# Binding a hydrophobic patch with a charged rim on an SRPBCC protein

An exposed hydrophobic patch bordered by charged residues poses a chemical problem: a binder must cover the nonpolar surface without stranding nearby polar groups away from water. Here the patch belonged to an SRPBCC family protein from Bacillaceae, and the binder was a 92-residue miniprotein.

Target sequence: MADGFHEKLVDASIEKVWDFVSDLDKWAALVPGYMEHTIISDAESEWKFKVDAVLFRKKIHAKVEIKEWVKPGKVSFTLTGLNEKFTGSGSFQASRLSTHETIVRGRLSISPDSSMGKLITPMIERKVPEMTREFTNNVSDEIERLYSHNL

Starting binder: MNIEELRKILREAYAALYFMFDDDDEDDDGDDDELNYMRYEYLSTQLAEILRSQGGEQYIPIAMKAFYKEYKKVLAEYKEKKRRRRRRRRRQ

Folding the sequences together gives this model.
């Protein structure tokens, strides 16, 4: 199992953070390696994105299912690989620090199928934290671009 | 370690090899011999370490020979796939 976690202070109110995060179309292109997505229902979408590691590059097709939607500070979901055998889960969490400051937390866990073997596990364990950080930073930076309260 | 345990570890190593060389991006016709060898070298190192850790050190020579043979097969298939992509693009 590969786990990633990243948190960042965002110069935006939690209400603005939630407004951005609650609309999938606003942040879909911020997924690292994003290619496309298709919304199937309120809780289900299919995605294609590229994973580029040192020794491999993969086009990943995955199904995302939203498990929990708690305004203003939590979204949780599961992932299922459609062309590669893996399962996963993740969450986005936000906590108010002040009127214009929010702590954003991104989490991702990926469980490759055992058929991919022990030989590539260390590379996946390194890559998942990198993708979690990149995604969390991408979302946080876009929120600040749109909603930052510059003085 | 017995021969059935060795065969299981080898099948896992072959699966990792197939994973690293499986490329379904039709727009990517690039081929990089240094990267290809680095993939082989990484996986062969991990295979040897797994065998040592599981009491199969005596099998390392024969496992490395089998893995290299499979690598060459996979590499040849990968290069042919890339060559077909380059030819198709030129004819368009």
């Amino acid at each position: 199992m590969a786990d990633g976690f990243h948190e960042k202070l965002v110069d935006a109110s939690i209400e603005k953070v939630w407004d951005f995060v609650s609309d999938l179309d606003k942040w879909a292109a911020l997924v690292p390696g994003y290619m496309e997505h298709t919304i199937i229902s309120d809780a289900e979408s299919e995605w294609k994105f590229k994973v580029d590691a040192v020794l491999f590059r993969k086009k990943i097709h995955a199904k995302v299912e939203i498990k929990e939607w708690v305004k203003p500070g939590k979204v949780s979901f599961t992932l299922t690989g459609l062309n590669e055998k893996f399962t996963g889960s993740g969450s986005f969490q936000a906590s108010r620090l002040s009127t214009h400051e929010t702590i954003v937390r991104g989490r991702l866990s990926i469980s490759p199928d055992s058929s991919m073997g022990k030989l590539i596990t260390p590379m996946i364990e390194r890559k998942v934290p990198e993708m979690t950080r990149e995604f969390t930073n991408n979302v946080s930076d876009e929120i600040e671009r749109l909603y930052s309260h510059n003085l | 370690m017995n021969i059935e345990e060795l065969r299981k570890i080898l099948r896992e190593a072959y699966a990792a090899l197939y994973f690293m060389f499986d490329d379904d991006d039709e727009d990517d016709d690039g081929d990089d011999d240094e990267l290809n060898y680095m993939r082989y070298e990484y996986l062969s190192t991990q295979l040897a370490e797994i065998l040592r850790s599981q009491g199969g050190e005596q099998y390392i020579p024969i496992a490395m020979k089998a893995f290299y043979k499979e690598y060459k097969k996979v590499l040849a298939e990968y290069k042919e796939k890339k060559r077909r992509r380059r030819r198709r693009r030129r004819r368009q």

All structures were modelled and all effects on binding estimated, with no experimental test.

The target offered Leu55 and Phe56 from a loop and Met116, Leu119, Ile120 and Met123 from a helical segment, with Arg57, Lys58 and Glu84 at the rim. The binder faced them with two helices and an acidic connecting loop. Each design was compared with the template, the best sequence up to that point.

## The two helices over the patch

The first design combined p.Met20Leu + p.Leu43Arg + p.Gln46Tyr. Binder Met20 had rested on target Leu55 and Met123, and the other two on Leu119. Predicted binding was much weaker, and the binder could not be placed reliably. A charge beside Leu119 may have been costly, but the substitutions were not tested separately.

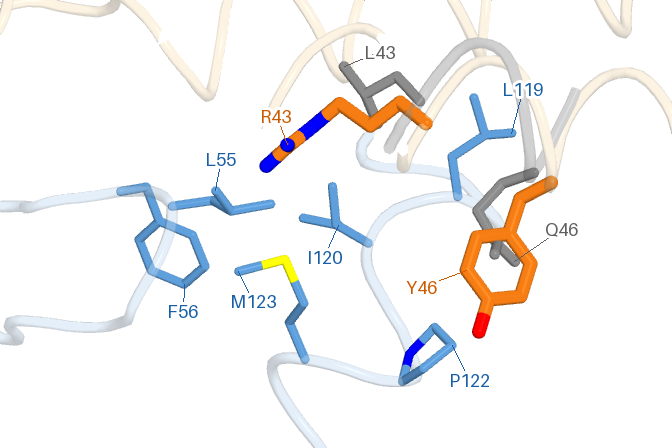
Substitutions p.Leu43Arg + p.Gln46Tyr, overlaid on the template's pose near target Leu55, Leu119 and Met123, with old side chains gray, new ones orange and target residues blue. Only one of the repeated predictions is pictured each time, with dashes for its possible hydrogen bonds; some don't hold up in repeat predictions, and the text doesn't count them.

Next came p.Phe19Leu + p.Leu35Lys + p.Leu43Phe. Binder Phe19 had lain against target Phe56, Lys58, Glu84, Met116 and Ile120, its backbone hydrogen-bonded to Lys58; Leu35 had touched Leu55, and Leu43 had touched Leu119. This design was predicted to bind worse. Its pose was uncertain, leaving the lost ring, added charge and extra bulk all possible causes.

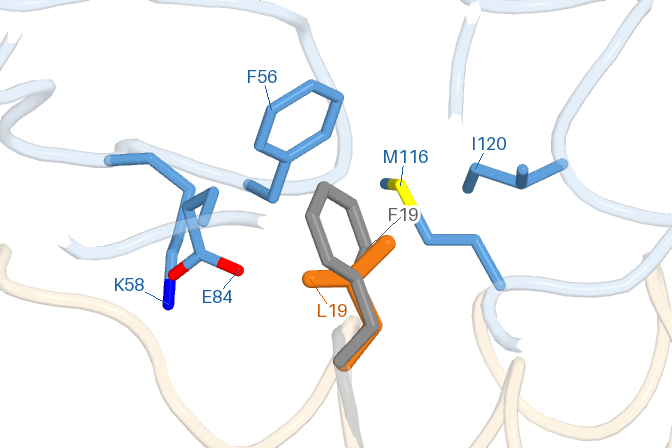
Substitution p.Phe19Leu among target Phe56, Lys58, Glu84, Met116 and Ile120.

In p.Phe19Glu + p.Met20Tyr + p.Asp22Trp, both nonpolar helix 1 residues changed along with Asp22, which had sat near target Glu84 and hydrogen-bonded to Lys58 through its backbone. The combination was expected to reduce affinity sharply. No dependable pose emerged, though a carboxylate plausibly suited the phenyl ring's site poorly.

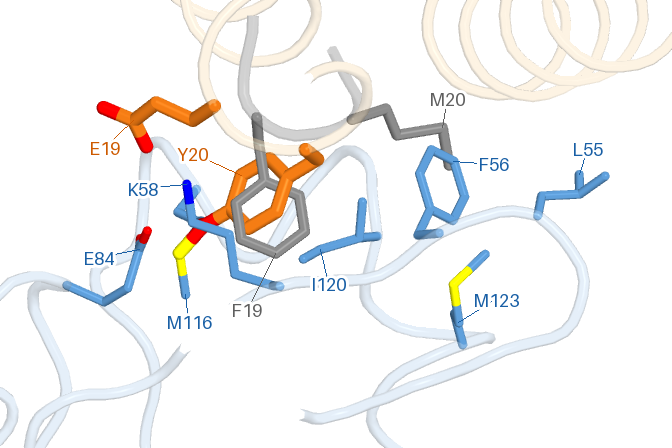
Substitutions p.Phe19Glu + p.Met20Tyr near target Leu55, Phe56, Glu84 and Met123.

With p.Ile50Val, a helix 2 residue touching target Leu119 lost one carbon. Predicted binding was essentially unchanged. Valine only grazed Leu119, and a salt bridge from binder Asp25 to target Lys50 disappeared, suggesting that neither contact mattered much.

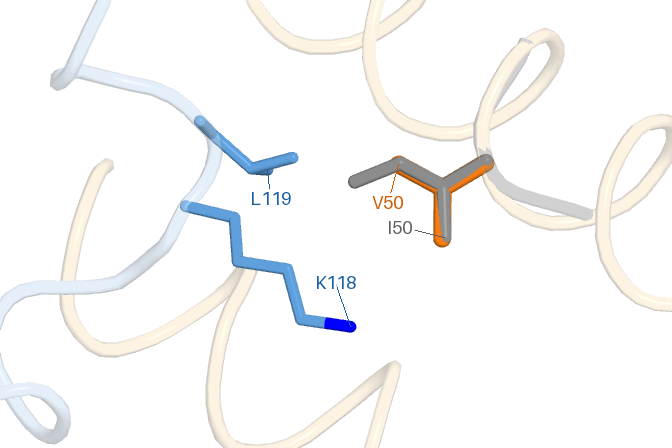
Substitution p.Ile50Val beside target Lys118 and Leu119.

## Helix 1 and the polar rim

The design p.Ala15Glu + p.Phe19Arg + p.Asp24Val replaced the ring and two marginal residues: binder Ala15 had brushed target Ser115, and Asp24 had brushed Lys59 and Asn83. The modelled interface deteriorated. Arg19 formed a salt bridge with Glu84, Val24 settled along target residues 57–59, and Glu15 remained marginal. Arg19 no longer packed against Phe56 or Ile120, a loss the gains may not have covered, although the cause was not isolated.

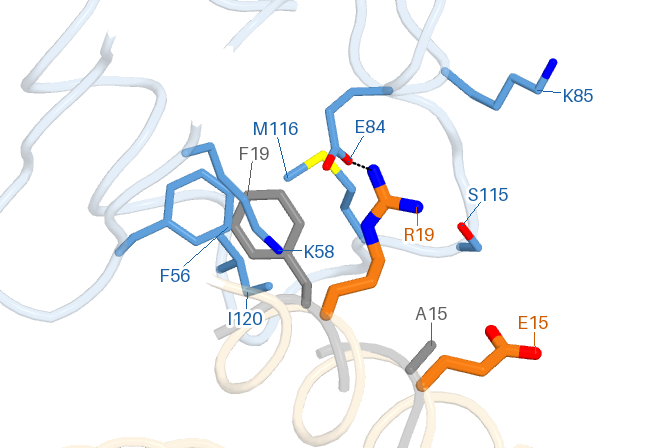
Substitutions p.Ala15Glu + p.Phe19Arg near target Phe56, Glu84, Ser115 and Ile120.

On its own, p.Phe19Asp removed the ring spanning target Phe56, Met116 and Ile120. The binder was predicted to bind more weakly. Aspartate paired with Lys58 and still touched Met116, but lay near the like-charged Glu84 and left Phe56 and Ile120. A salt bridge was apparently a poor trade for nonpolar coverage.

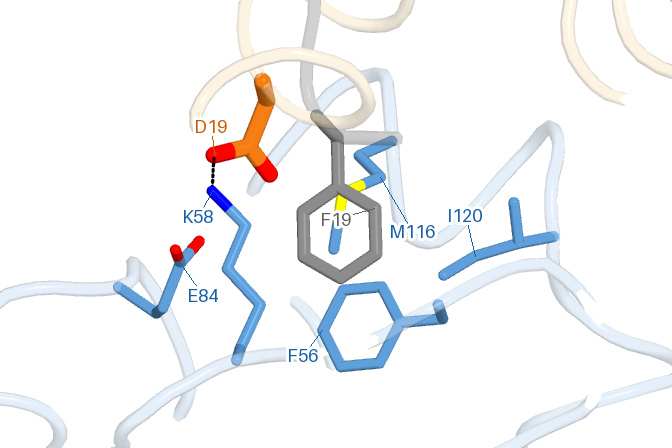
Substitution p.Phe19Asp with target Phe56, Lys58, Glu84 and Ile120.

## Helix 2 along the target's helical segment

Binder Gln54, only lightly in contact with target Lys118, was changed by p.Gln54Phe. Predicted affinity held level. The ring found no lasting partner, so the added hydrophobicity probably went unused.

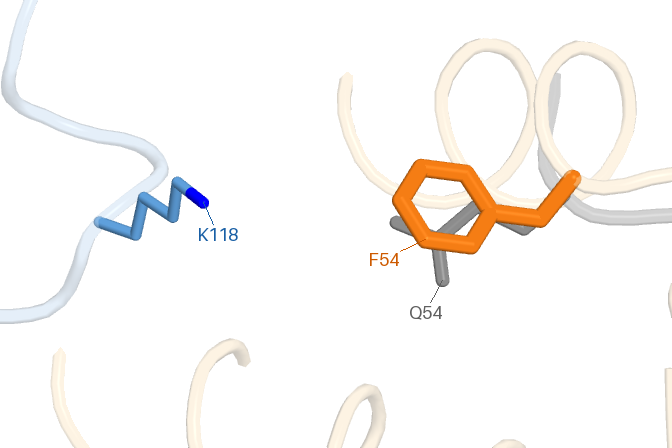
Substitution p.Gln54Phe near target Lys118.

The substitution p.Tyr42Phe removed a hydroxyl from a residue that had packed on target Leu55 and Met123 and hydrogen-bonded to the Leu119 backbone. Predicted binding was stronger, and this design became the template. Phe42 kept both packing partners and added Pro122. Elsewhere, binder Glu12 reached Ser115, Met20 reached Phe56, and Asp25 switched from Lys50 to Arg57. The hydrogen bond perhaps had not repaid the cost of burying a hydroxyl, and a plain ring could seat better.

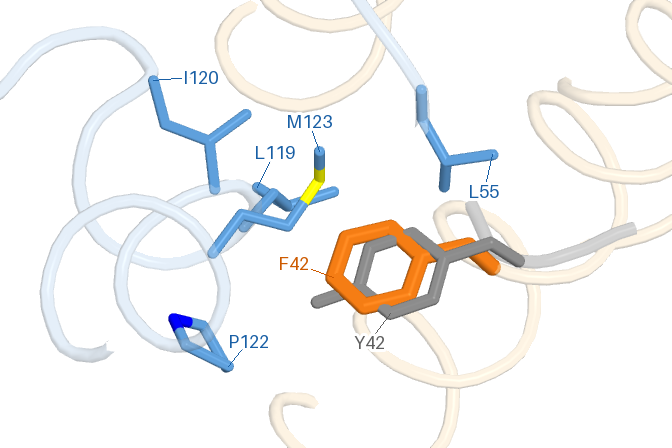
Substitution p.Tyr42Phe among target Leu55, Leu119, Pro122 and Met123.

## The aromatic positions and the Leu55 loop

In this template binder Phe19 touched target Phe56, Lys58, Met116 and Ile120, and p.Phe19His gave it a smaller, polar ring. The modelled interface deteriorated markedly. Histidine gained a hydrogen bond to Glu84 but lost Ile120, while binder Leu43 came off Leu119. Aromaticity alone seemed insufficient without hydrophobic reach.

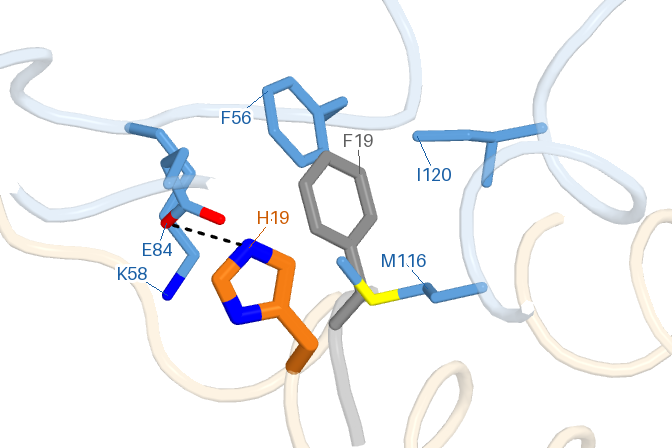
Substitution p.Phe19His with target Phe56, Glu84, Met116 and Ile120.

The design p.Met20Ala + p.Asp23Ser + p.Phe42Asp altered two binder residues that shared target Leu55 and Met123, plus Asp23, which had skimmed Arg57. It was predicted to bind far worse and had no trustworthy pose. Stripping nonpolar surface while bringing a charge to the patch was the likely problem, though individual contributions remained unknown.

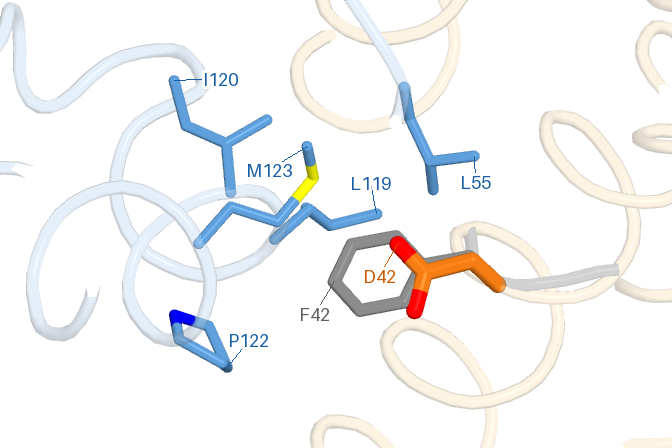
Substitution p.Phe42Asp, overlaid on the template's pose near target Leu55, Pro122 and Met123.

With p.Phe19Trp, the ring between target Phe56, Lys58, Met116 and Ile120 grew larger. This was expected to enhance affinity, and it was carried forward. Tryptophan retained all four contacts and hydrogen-bonded to Glu84; binder Ala16 gained Met116, while Met20 lost Phe56. Since histidine had also bonded to Glu84, the indole's advantage probably lay in offering that bond while preserving hydrophobic packing.

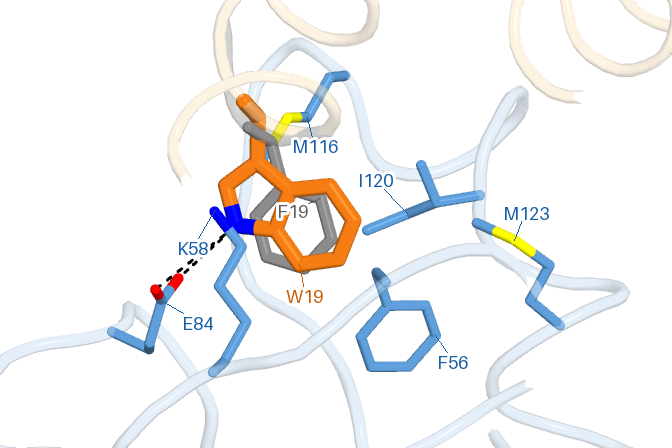
Substitution p.Phe19Trp among target Phe56, Lys58, Glu84, Met116 and Ile120.

Binder Arg39 had both packed against target Leu55 and hydrogen-bonded to its backbone before p.Arg39Met. The new design was predicted to bind much more weakly. Methionine, which cannot donate a side-chain hydrogen bond, scarcely reached Leu55, and the binder's Ala16 and Asp24 lost packing too. Arginine probably held the loop by securing an exposed carbonyl.

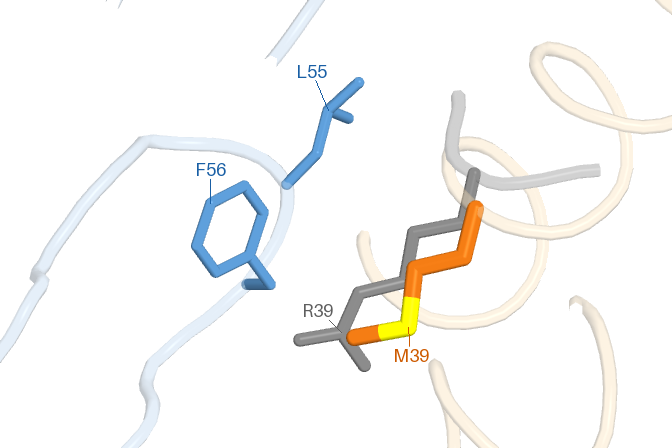
Substitution p.Arg39Met beside target Leu55 and Phe56.

## The edges of the interface

The substitution p.Tyr37Leu changed a helix 2 residue with no persistent target contact. Predicted binding stayed about the same. Leucine made none either, consistent with a position outside the interface.

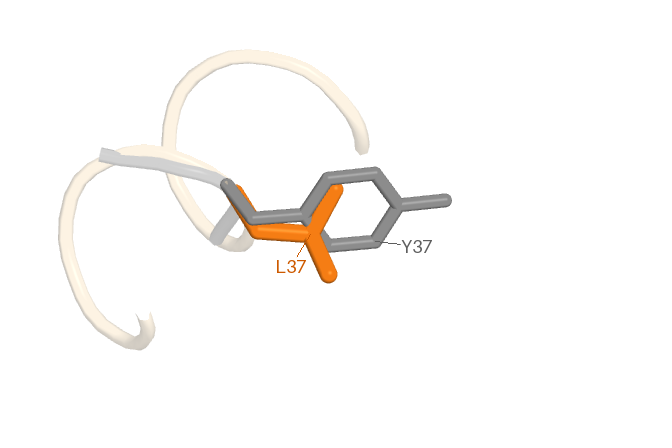
Substitution p.Tyr37Leu, with no target residue close enough to draw.

In p.Glu12Ala + p.Glu49Arg + p.Arg87Glu, only binder Glu12 had been in steady contact, with target Ser115. The modelled interface improved, giving a new template. Ala12 still met Ser115, Arg49 hydrogen-bonded to the Lys118 backbone, and Glu87 in helix 3 stayed clear of the target. The new bond or the removal of charge beside Ser115 might have helped, but no design separated them.

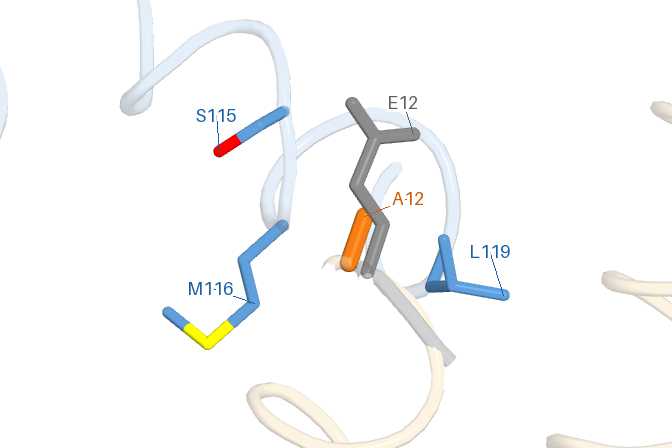
Substitution p.Glu12Ala near target Ser115, Met116 and Leu119.

Binder Glu41, which had no regular partner on the target, was replaced in p.Glu41Leu. No appreciable change in affinity was predicted. Leucine likewise stayed out of contact, presumably with nothing to bury against.

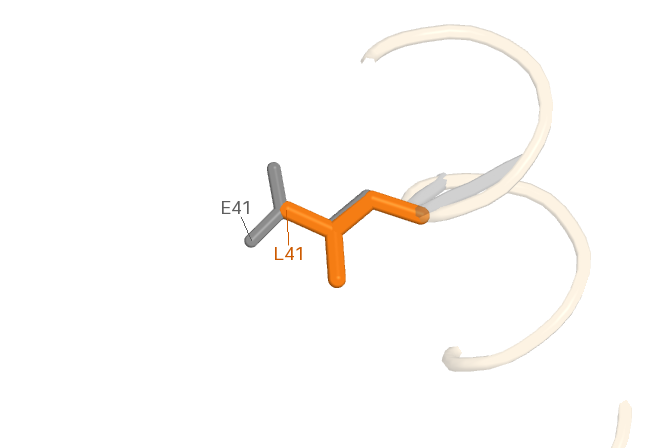
Substitution p.Glu41Leu, with no target residue within drawing range.

In the binder's loop, p.Asp28Val replaced a residue salt-bridged to target Arg57. The design was predicted to bind about as well as the template. Valine made no stable contact, so the bridge seemed dispensable, perhaps because it was exposed and binder Asp25 also paired with Arg57.

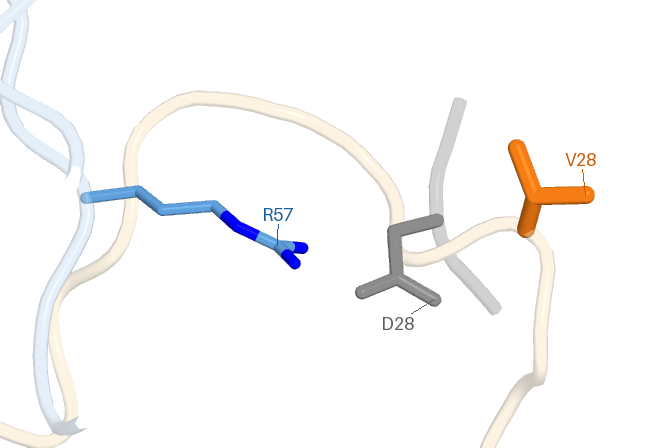
Substitution p.Asp28Val beside target Arg57.

The substitution p.Asn36Ala shortened a helix 2 residue that had not engaged the target. Predicted binding hardly moved. Alanine remained apart from it, and added packing of binder Trp19 on Glu84 brought no evident benefit.

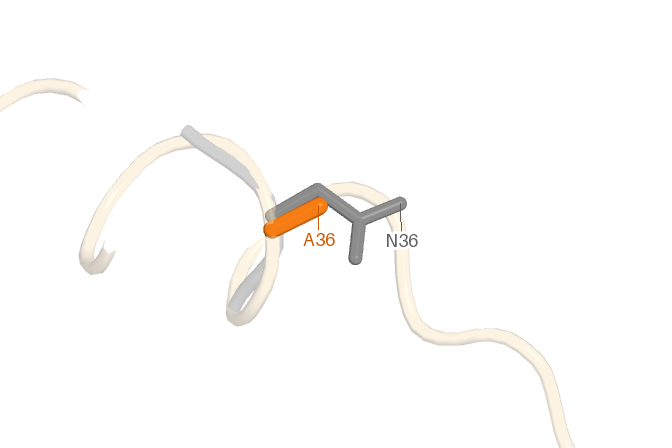
Substitution p.Asn36Ala, with no target residue near enough to show.

## What the site wants

The best design carried p.Glu12Ala + p.Phe19Trp + p.Tyr42Phe + p.Glu49Arg + p.Arg87Glu. It was predicted to bind much more tightly than the starting binder, with a confidently modelled interface.

Final binder: MNIEELRKILRAAYAALYWMFDDDDEDDDGDDDELNYMRYEFLSTQLARILRSQGGEQYIPIAMKAFYKEYKKVLAEYKEKKRRRRERRRRQ

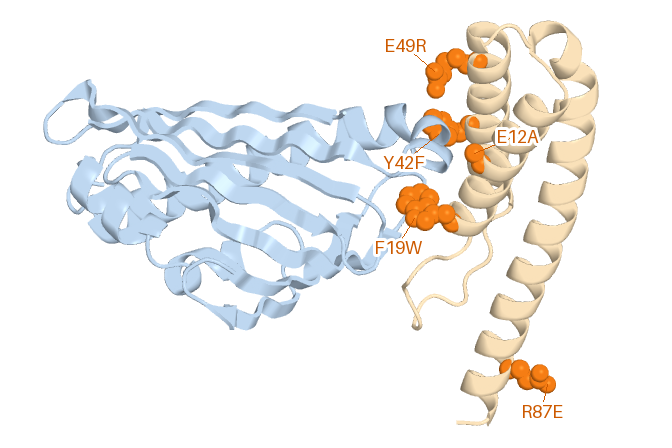
The final complex, with the target pale blue, the binder pale orange and side chains that differ from the start as orange spheres.

The predictions favored three binder positions most clearly. Position 19 called for a large hydrophobic ring, best tryptophan, covering target Phe56, Met116 and Ile120 while bonding to Glu84. Position 42 preferred phenylalanine to tyrosine against Leu55, Pro122 and Met123. Position 39 favored arginine, which both packed on Leu55 and bonded to its backbone. Binder Met20, Leu35 and Met38 completed the nonpolar cover of Leu55, and Ala12 and Arg49 were reasonable edge choices, though supported only as part of a combination.

The predictions argued against small polar or charged residues at position 19, removing the hydrogen-bond donor at 39 and, more tentatively, placing charges against the patch. Hydrophobic residues added outside the contact surface brought no predicted gain, and the exposed salt bridges that were lost from binder Asp25 and Asp28 appeared to count for little.